The site on this target, a DUF86 domain-containing protein from a Hadesarchaea archaeon, posed a mixed chemical problem. Its largely helical surface set leucines and loop phenylalanines beside arginines and glutamates, so a nanobody had to cover nonpolar side chains while accommodating their charged neighbors. All structures and binding effects described here were computed, and none was measured.

Target sequence: MREYHEFSEALKRLELIHTLGPENLVKFRFVVDLGERSVEEAVRALFRMGQLALGGKEPPGDDQQLISLLRRRKILSSAQVRKMRSLLTFRKALLEAKSGEESISAREVYAAFEKLRKDLTELGRTLYGYLPFEMRER

Starting nanobody sequence: QVKLEESGGGLVQAGGSLRLSCAASGRTSSIAIVGWFRQTPGKERELVAAIFRRSGTTHYADSVKGRFTISRDNAKSTVYLQMNSLKPEDTAVYYCAAFVVEPAAEYWGPGTQVTVSS

Predicted structure:
Amino acid sequence: MREYHEFSEALKRLELIHTLGPENLVKFRFVVDLGERSVEEAVRALFRMGQLALGGKEPPGDDQQLISLLRRRKILSSAQVRKMRSLLTFRKALLEAKSGEESISAREVYAAFEKLRKDLTELGRTLYGYLPFEMRER
Amino acid sequence: QVKLEESGGGLVQAGGSLRLSCAASGRTSSIAIVGWFRQTPGKERELVAAIFRRSGTTHYADSVKGRFTISRDNAKSTVYLQMNSLKPEDTAVYYCAAFVVEPAAEYWGPGTQVTVSS
Repeated sequence: MREYHEFSEALKRLELIHTLGPENLVKFRFVVDLGERSVEEAVRALFRMGQLALGGKEPPGDDQQLISLLRRRKILSSAQVRKMRSLLTFRKALLEAKSGEESISAREVYAAFEKLRKDLTELGRTLYGYLPFEMRER
Repeated sequence: QVKLEESGGGLVQAGGSLRLSCAASGRTSSIAIVGWFRQTPGKERELVAAIFRRSGTTHYADSVKGRFTISRDNAKSTVYLQMNSLKPEDTAVYYCAAFVVEPAAEYWGPGTQVTVSS
């Protein structure tokens, strides 16, 4: 399935970047840019998977409504709703992590990417299980 | 310890194609990621495409998806950017960049101009 493939490929890039360690996520603009773009793509693909998990009968008007519908249908737990909402502002979280002392910023940026990667992985697995069966096998 | 050299830039009409090459020399076995960036005057460089040297995993900016293809020839230590369906907004200086490991470092080529006329 296209949406899951795009999501899975973005997570693969984030895993590869994670192996480079904290200092490389702050010091080298190339690596930072690639990481941020990969998070953006994973988030976008995740939200499309959320739309597919609802089955399309009542498409949400925006991302916040999508998350609310996923909660109402018990597809996401309350904790997962908070995680998915936080993904809408991931750029702000990364910016805040970069704002401190250089050595502290490296550790905070690394932790922010790791949290994003973990949250995306958990939410992706949950939503994949609710996709229509025929989409999971394409 | 790694030197990058771009080639293949030039003037092309909208709808046309160009193929950029990034030849790497020196300690090329330590290159982990190669990418193409572009820059227009007054703006920051933006990532266009990247490829992980060993896995071949790729990334593309939204503005170029479906039109540009990044590829590699590890035997020649060269990375290519095939640019199809070019638009005037693709006009920029294109830079090749490489991230290497052990020790960690980032290298940039001198850039090659791509100009797309309408």

Residues were numbered sequentially along each chain, without an antibody numbering scheme. Every substitution was in the nanobody, and each variant was built on and compared with the reference, meaning the best design up to that point.

In the starting model, nanobody Ile33, Ala50 and neighboring residues covered target Phe30 and Leu34. CDR2 lay against target Arg13, CDR3 reached target Phe28, and framework residues Asp62 and Lys65 formed salt bridges with target Arg44 and Glu41, respectively.

## Variant 1

CDR3 received glycine in place of Ala105 and aspartate in place of Glu106. Ala105 had grazed target Phe28, while Glu106 had rested against target Phe28 and Phe30 and hydrogen-bonded to the Phe30 backbone. Predicted affinity was much lower, and no reliable binding pose emerged. Aspartate keeps the charge but is shorter and may not have reached that backbone, although added flexibility from glycine could also have contributed.

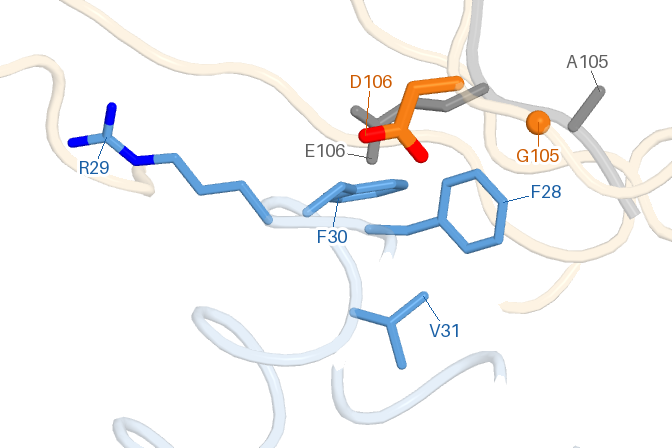
Aspartate in place of Glu106 and glycine in place of Ala105 near target Phe28 and Phe30, with old side chains gray, new ones orange and target residues blue. The close-ups each come from a single predicted structure, whose polar contacts are dashed; the description keeps to bonds found in a majority of the models.

## Variant 2

Valine was introduced in place of both Ile33 in CDR1, which had touched target Phe30 and Leu34, and Thr57 in CDR2, which had touched target Arg13. Predicted binding was improved, and this variant became the reference. Val33 kept only Phe30, whereas Val57 met target Glu9 as well as Arg13, and nanobody Phe99 gained target Leu16. Exchanging threonine's hydroxyl for a methyl plausibly suited the aliphatic stems of those charged residues, but neither substitution was tested alone.

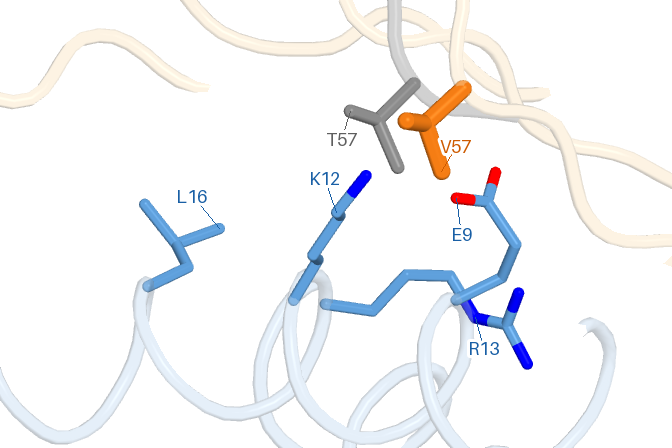
Valine in place of Thr57, with target Glu9, Lys12, Arg13 and Leu16.

## Variant 3

This variant carried asparagine in place of Ala32, isoleucine in place of Val33 and lysine in place of Thr58. Ala32 had lacked a steady contact, Val33 had touched target Phe30, and Thr58 had made a backbone hydrogen bond to target Arg13. The combination was predicted to weaken binding greatly. The complex could not be modelled with confidence, and the cause was unclear, especially as Ile33 had been accommodated in the starting design.

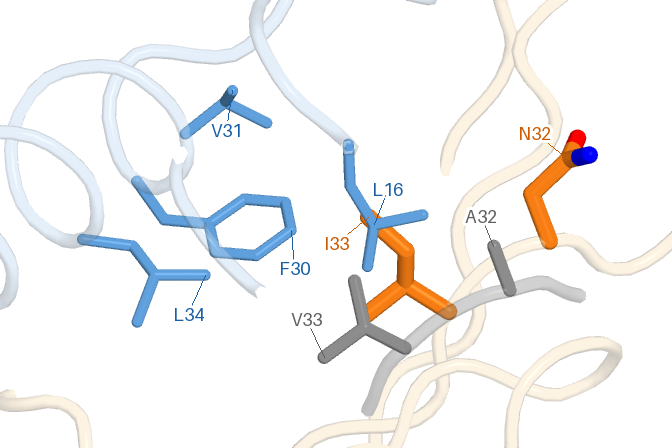
Isoleucine in place of Val33 and asparagine in place of Ala32, with target Leu16, Phe30 and Leu34.

## Variant 4

CDR3 took methionine in place of Ala97 and arginine in place of both Ala104 and Glu106. The alanines had contacted target Phe30 and Phe28, respectively, and Glu106 had touched both while hydrogen-bonding to the backbone of target Arg29 and Phe30. Predicted affinity decreased sharply, with no dependable pose. Arginine cannot stand in for a carboxylate as a hydrogen-bond acceptor, and the larger side chains may have crowded the target loop.

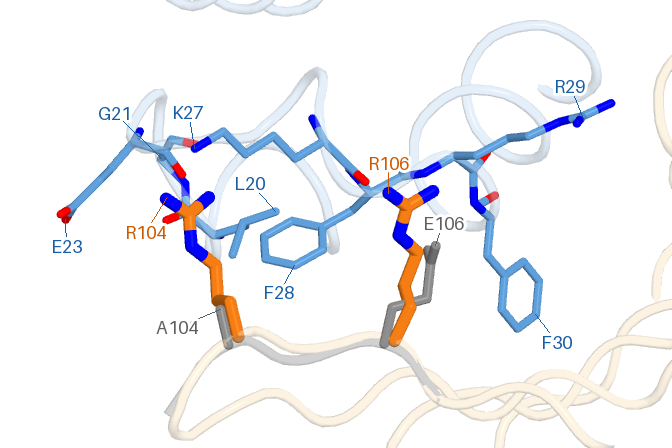
Arginine in place of Glu106 and Ala104, laid onto the reference pose near target Phe28, Arg29 and Phe30.

## Variant 5

The substitutions were tyrosine in place of Phe52, tryptophan in place of Ala97 and isoleucine in place of Phe99. On the target, Phe52 had contacted Arg13, Leu16 and Leu34; Ala97 had met Phe30; and Phe99 had spanned Leu16, Leu20, Phe28 and Val31. Predicted binding was greatly reduced. Tyr52 lost Leu34, Trp97 found no steady partner, and Ile99 retained only Phe28. Nanobody Val33 and Leu47 also left target Phe30, suggesting that tryptophan was too bulky for the space around that ring.

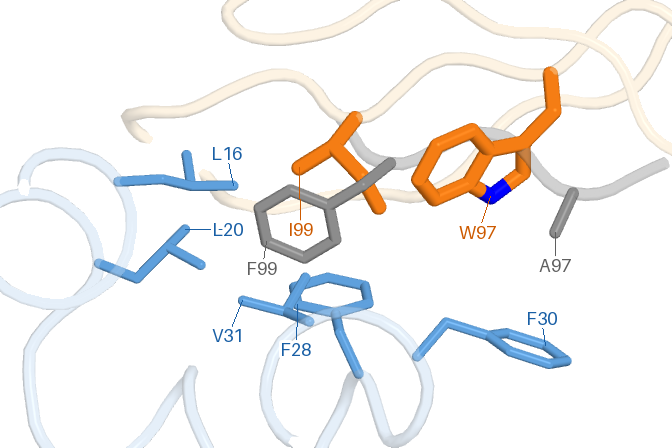
Isoleucine in place of Phe99 and tryptophan in place of Ala97, with target Leu20, Phe28 and Phe30.

## Variant 6

Asparagine in place of Ala32, which had no lasting contact, was paired with glycine in place of Val101, a CDR3 residue that had brushed target Leu16. The pair was predicted to destabilize the complex severely. Neither new residue engaged the target. Nanobody Ala50 and Ala97 lost target Phe30, although Phe99 gained it. The effect seemed indirect, and the local contacts did not explain it.

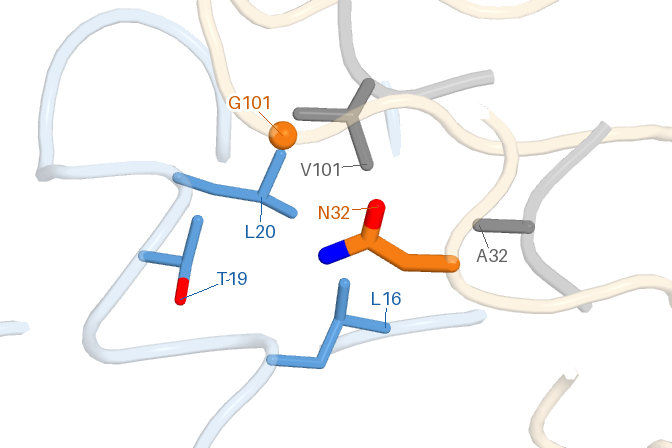
Glycine in place of Val101 and asparagine in place of Ala32, with target Leu16, Thr19 and Leu20.

## Variant 7

Asparagine in place of Ala32 and lysine in place of Thr58 were combined with serine in place of Phe99. Ala32 had been free of steady contacts, Thr58 had bonded through its backbone to target Arg13, and Phe99 had covered target Leu16, Leu20, Phe28 and Val31. Predicted affinity increased, and the three substitutions were carried forward.

Ser99 hydrogen-bonded to target Asn24, Asn32 settled against target Leu20, and Lys58 preserved the backbone bond. Nanobody Ala50 and Val57 gained target Leu34 and Leu16, respectively, while His59 lost target Arg37. Asn32 and Lys58 had fared poorly alongside Phe99 in variant 3, so removing the large ring may have let CDR1 approach the target.

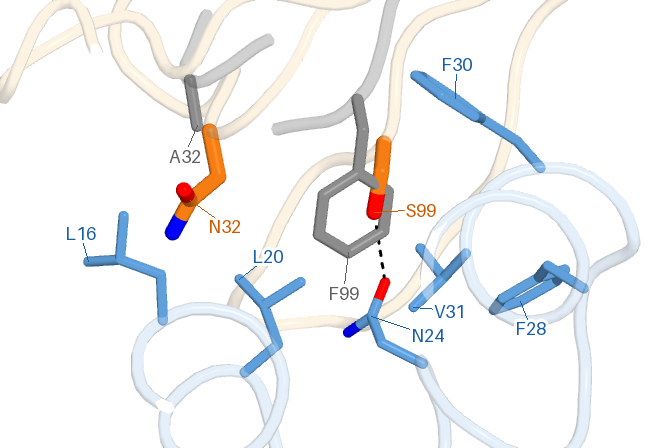
Serine in place of Phe99 and asparagine in place of Ala32, with target Leu20, Asn24 and Phe28.

## Variant 8

This design had asparagine in place of both Gly35 and Val57, and serine in place of Ala98. Gly35 in CDR1 and Ala98 in CDR3 had skimmed target Phe30, and Val57 had rested on target Arg13 and Leu16. Predicted affinity fell steeply, and the pose was left uncertain. Each substitution put a polar group beside nonpolar surface, where shedding water was probably costly.

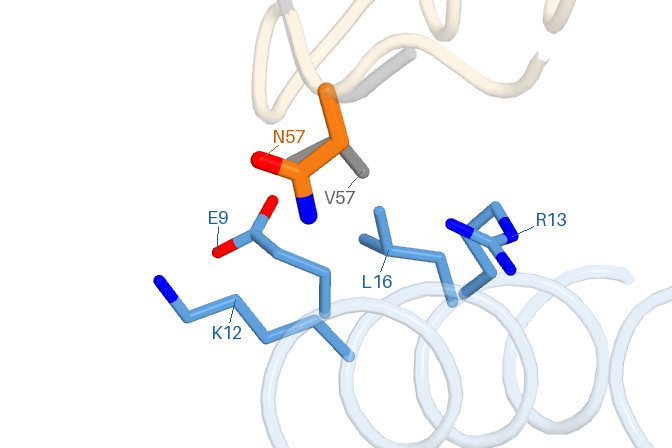
Asparagine in place of Val57, laid onto the reference pose near target Arg13 and Leu16.

## Variant 9

Leucine in place of Val33 came with arginine in place of Gly35 and serine in place of Ala105. Val33 had contacted target Phe30, Gly35 had lain just within reach of it, and Ala105 had grazed target Asn24 and Phe28. These changes were predicted to weaken binding markedly, and no trustworthy pose was found. A long, charged side chain at position 35 may have intruded on the space occupied by Phe30.

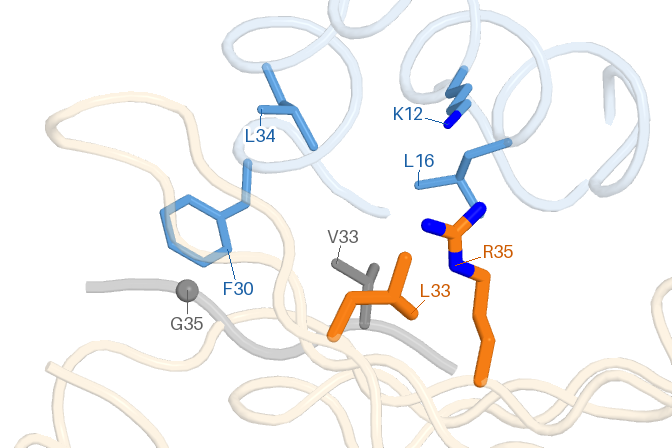
Leucine in place of Val33 and arginine in place of Gly35, with target Leu16, Phe30 and Leu34.

## Variant 10

The nanobody received serine in place of Gly35, glycine in place of Ser99 and glutamine in place of Glu106. Gly35 had bordered target Phe30, Ser99 had bonded to target Asn24, and Glu106 had held the backbone of target Arg29 and Phe30. Predicted binding was much reduced, without a credible pose. Glycine removed the serine hydroxyl, and glutamine kept glutamate's length but is a weaker hydrogen-bond acceptor. Either change, or crowding at position 35, could have been responsible.

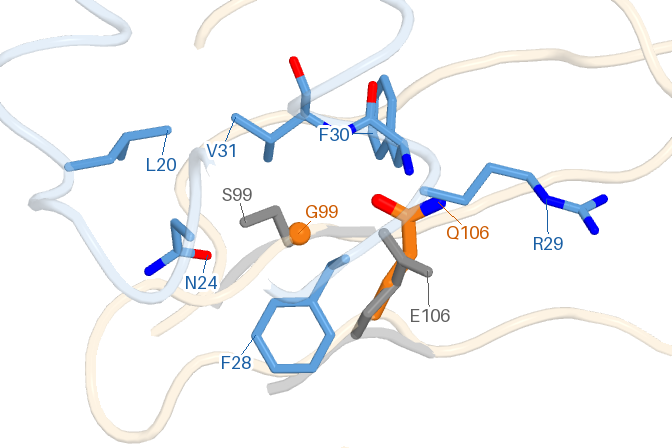
Glutamine in place of Glu106 and glycine in place of Ser99, laid onto the reference pose near target Asn24, Arg29 and Phe30.

## Variant 11

Glutamate in place of Val34 and alanine in place of Gly35, both at the edge of target Phe30, accompanied leucine in place of Glu106, the partner of the target's Arg29 and Phe30 backbone. Predicted affinity was far lower, and the nanobody could not be placed reliably. Leucine's side chain cannot hydrogen-bond, and a charge at position 34, which usually faces the nanobody core, may have disturbed the fold.

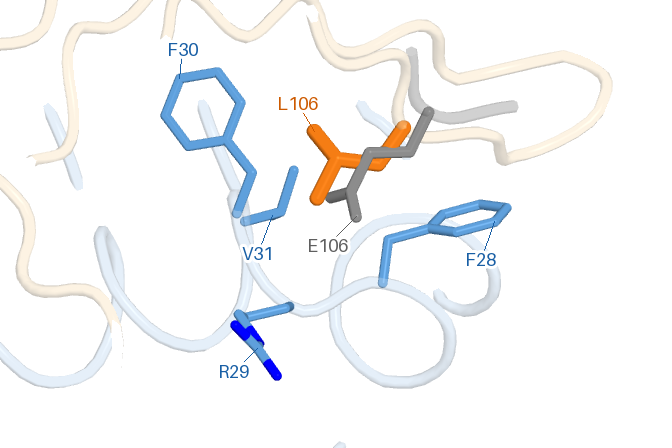
Leucine in place of Glu106, laid onto the reference pose near target Phe28, Arg29 and Phe30.

## Variant 12

Isoleucine in place of Val33 was combined with glycine in place of Val101 and arginine in place of Glu102. Val33 had touched target Phe30, Val101 had brushed target Leu20 and Asn24, and Glu102 had lacked a steady partner. The set was predicted to strengthen binding and became the reference.

Ile33 reached target Leu34 as well as Phe30, plausibly filling the gap between them. Gly101 and Arg102 made no lasting contact, but nanobody Ser99 gained target Phe30 and Ala104 gained target Glu23, hinting that CDR3 had adjusted. Ile33 and Gly101 had each appeared in a poor variant containing Phe99, so their effects probably depended on their surroundings.

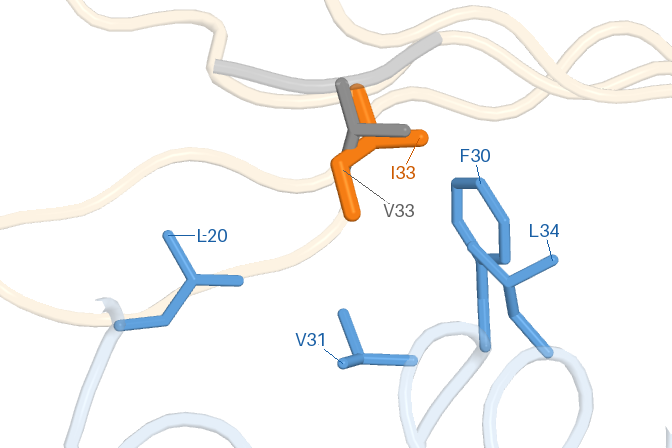
Isoleucine in place of Val33, with target Phe30, Val31 and Leu34.

## Variant 13

Phenylalanine was introduced in place of both Ile33 and Ala98, with isoleucine in place of Val34. Ile33 had bridged target Phe30 and Leu34, and the other two had only skimmed Phe30. Predicted affinity decreased greatly. The pose shifted, with Phe33 meeting target Phe28 and Phe30 while Ile34 and Phe98 made no steady contact. Nanobody Asp62 gained a salt bridge to target Arg37, but Leu47 and Ala50 lost target Leu34, and Val57 lost target Leu16. The added bulk probably pushed the nanobody off these leucines.

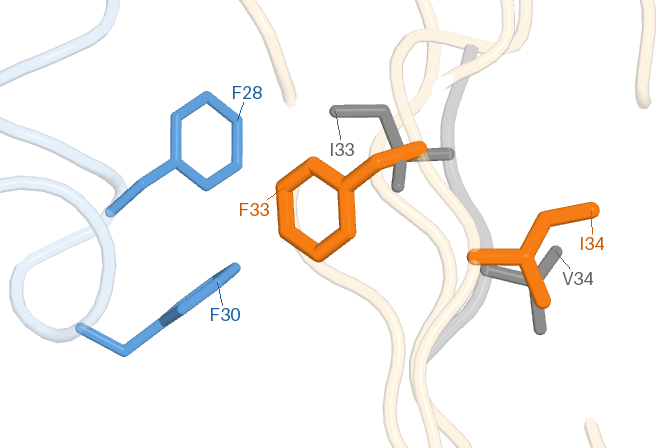
Phenylalanine in place of Ile33 and isoleucine in place of Val34 near target Phe28 and Phe30, with the reference laid onto the variant's pose.

## Variant 14

CDR3 took phenylalanine in place of Ser99, which had rested on target Phe30, and proline in place of Glu106, which had bonded to that residue's backbone. This was predicted to destabilize the complex strongly, and no pose was convincing. Phe99 had been accommodated in earlier references, which cast suspicion on the rigid proline with no side-chain acceptor, although the ring may also have competed with nanobody Asn32 for room.

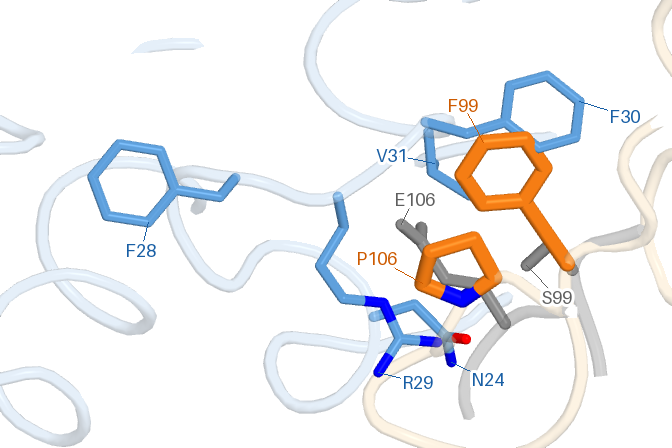
Phenylalanine in place of Ser99 and proline in place of Glu106, laid onto the reference pose near target Phe28 and Phe30.

## Variant 15

The substitutions were valine in place of Ile33, tyrosine in place of Phe52 and isoleucine in place of Val100. On the target, Ile33 had touched Phe30 and Leu34; Phe52 had met Arg13, Leu16, Ile17 and Leu34; and Val100 had grazed Asn24. Predicted binding was reduced. Val33 exchanged Leu34 for Leu16, Tyr52 bonded to the Arg13 backbone but lost Ile17, and Ile100 only brushed target Leu20. Nanobody Asn32 also moved from target Leu20 to Leu16. The new hydrogen bond apparently did not repay the disturbed packing.

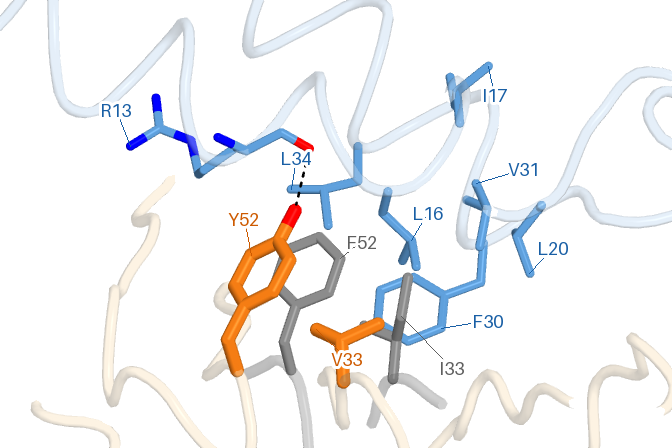
Tyrosine in place of Phe52 and valine in place of Ile33, with target Arg13, Ile17, Phe30 and Leu34.

## Variant 16

CDR2 received serine in place of Ala50, arginine in place of Ser55 and tyrosine in place of Lys58. Ala50 had contacted target Phe30 and Leu34, Ser55 had grazed target Leu16, and Lys58 had made the backbone bond to target Arg13. Predicted affinity was lower. Ser50 and Tyr58 preserved those interactions, and Arg55 found no steady partner. Target Glu41 lost its salt bridge with nanobody Lys65 but gained a hydrogen bond from His59. That exchange, or burial of a hydroxyl at position 50, may have caused the decline.

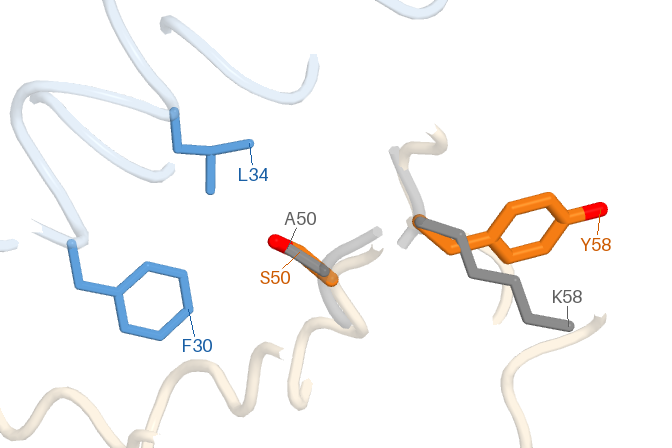
Serine in place of Ala50 and tyrosine in place of Lys58, with target Phe30 and Leu34.

## The resulting design

Variant 12 was the best design overall, with a confidently modelled interface and much higher predicted affinity than the start. It carried Asn32, Val57, Lys58, Ser99, Gly101 and Arg102, while position 33 had returned to isoleucine.

Final nanobody sequence: QVKLEESGGGLVQAGGSLRLSCAASGRTSSINIVGWFRQTPGKERELVAAIFRRSGVKHYADSVKGRFTISRDNAKSTVYLQMNSLKPEDTAVYYCAASVGRPAAEYWGPGTQVTVSS

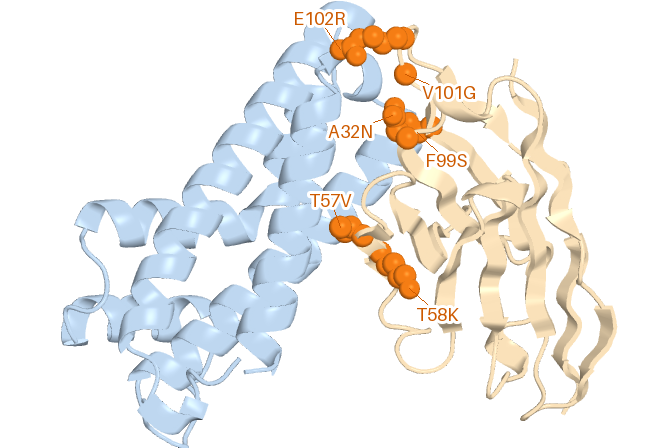
The final complex, with the target pale blue, the nanobody pale orange and side chains that differ from the start shown as orange spheres.

Because substitutions were always made in groups, preferences at single positions remained inferences. The predictions favored a close nonpolar cover over target Phe30 and Leu34, built from nanobody Ile33, Phe37, Leu47 and the small Ala50 and Ala97. Along the target helix bearing Arg13 and Leu16, they favored nonpolar Phe52 and Val57, with a backbone hydrogen bond from position 58. Serine at nanobody position 99 was favored in company with Asn32, which lay against target Leu20. At the rim, nanobody Asp62 and Lys65 complemented target Arg44 and Glu41.

The predictions also favored keeping nanobody Glu106, bonded to the target's Phe30 backbone, and Gly35, beside that ring, since no variant replacing either gave a reliable pose. They argued against bulky residues at nanobody positions 97 and 98, an aromatic ring at 33, and added polar groups at 50, 52 and 57.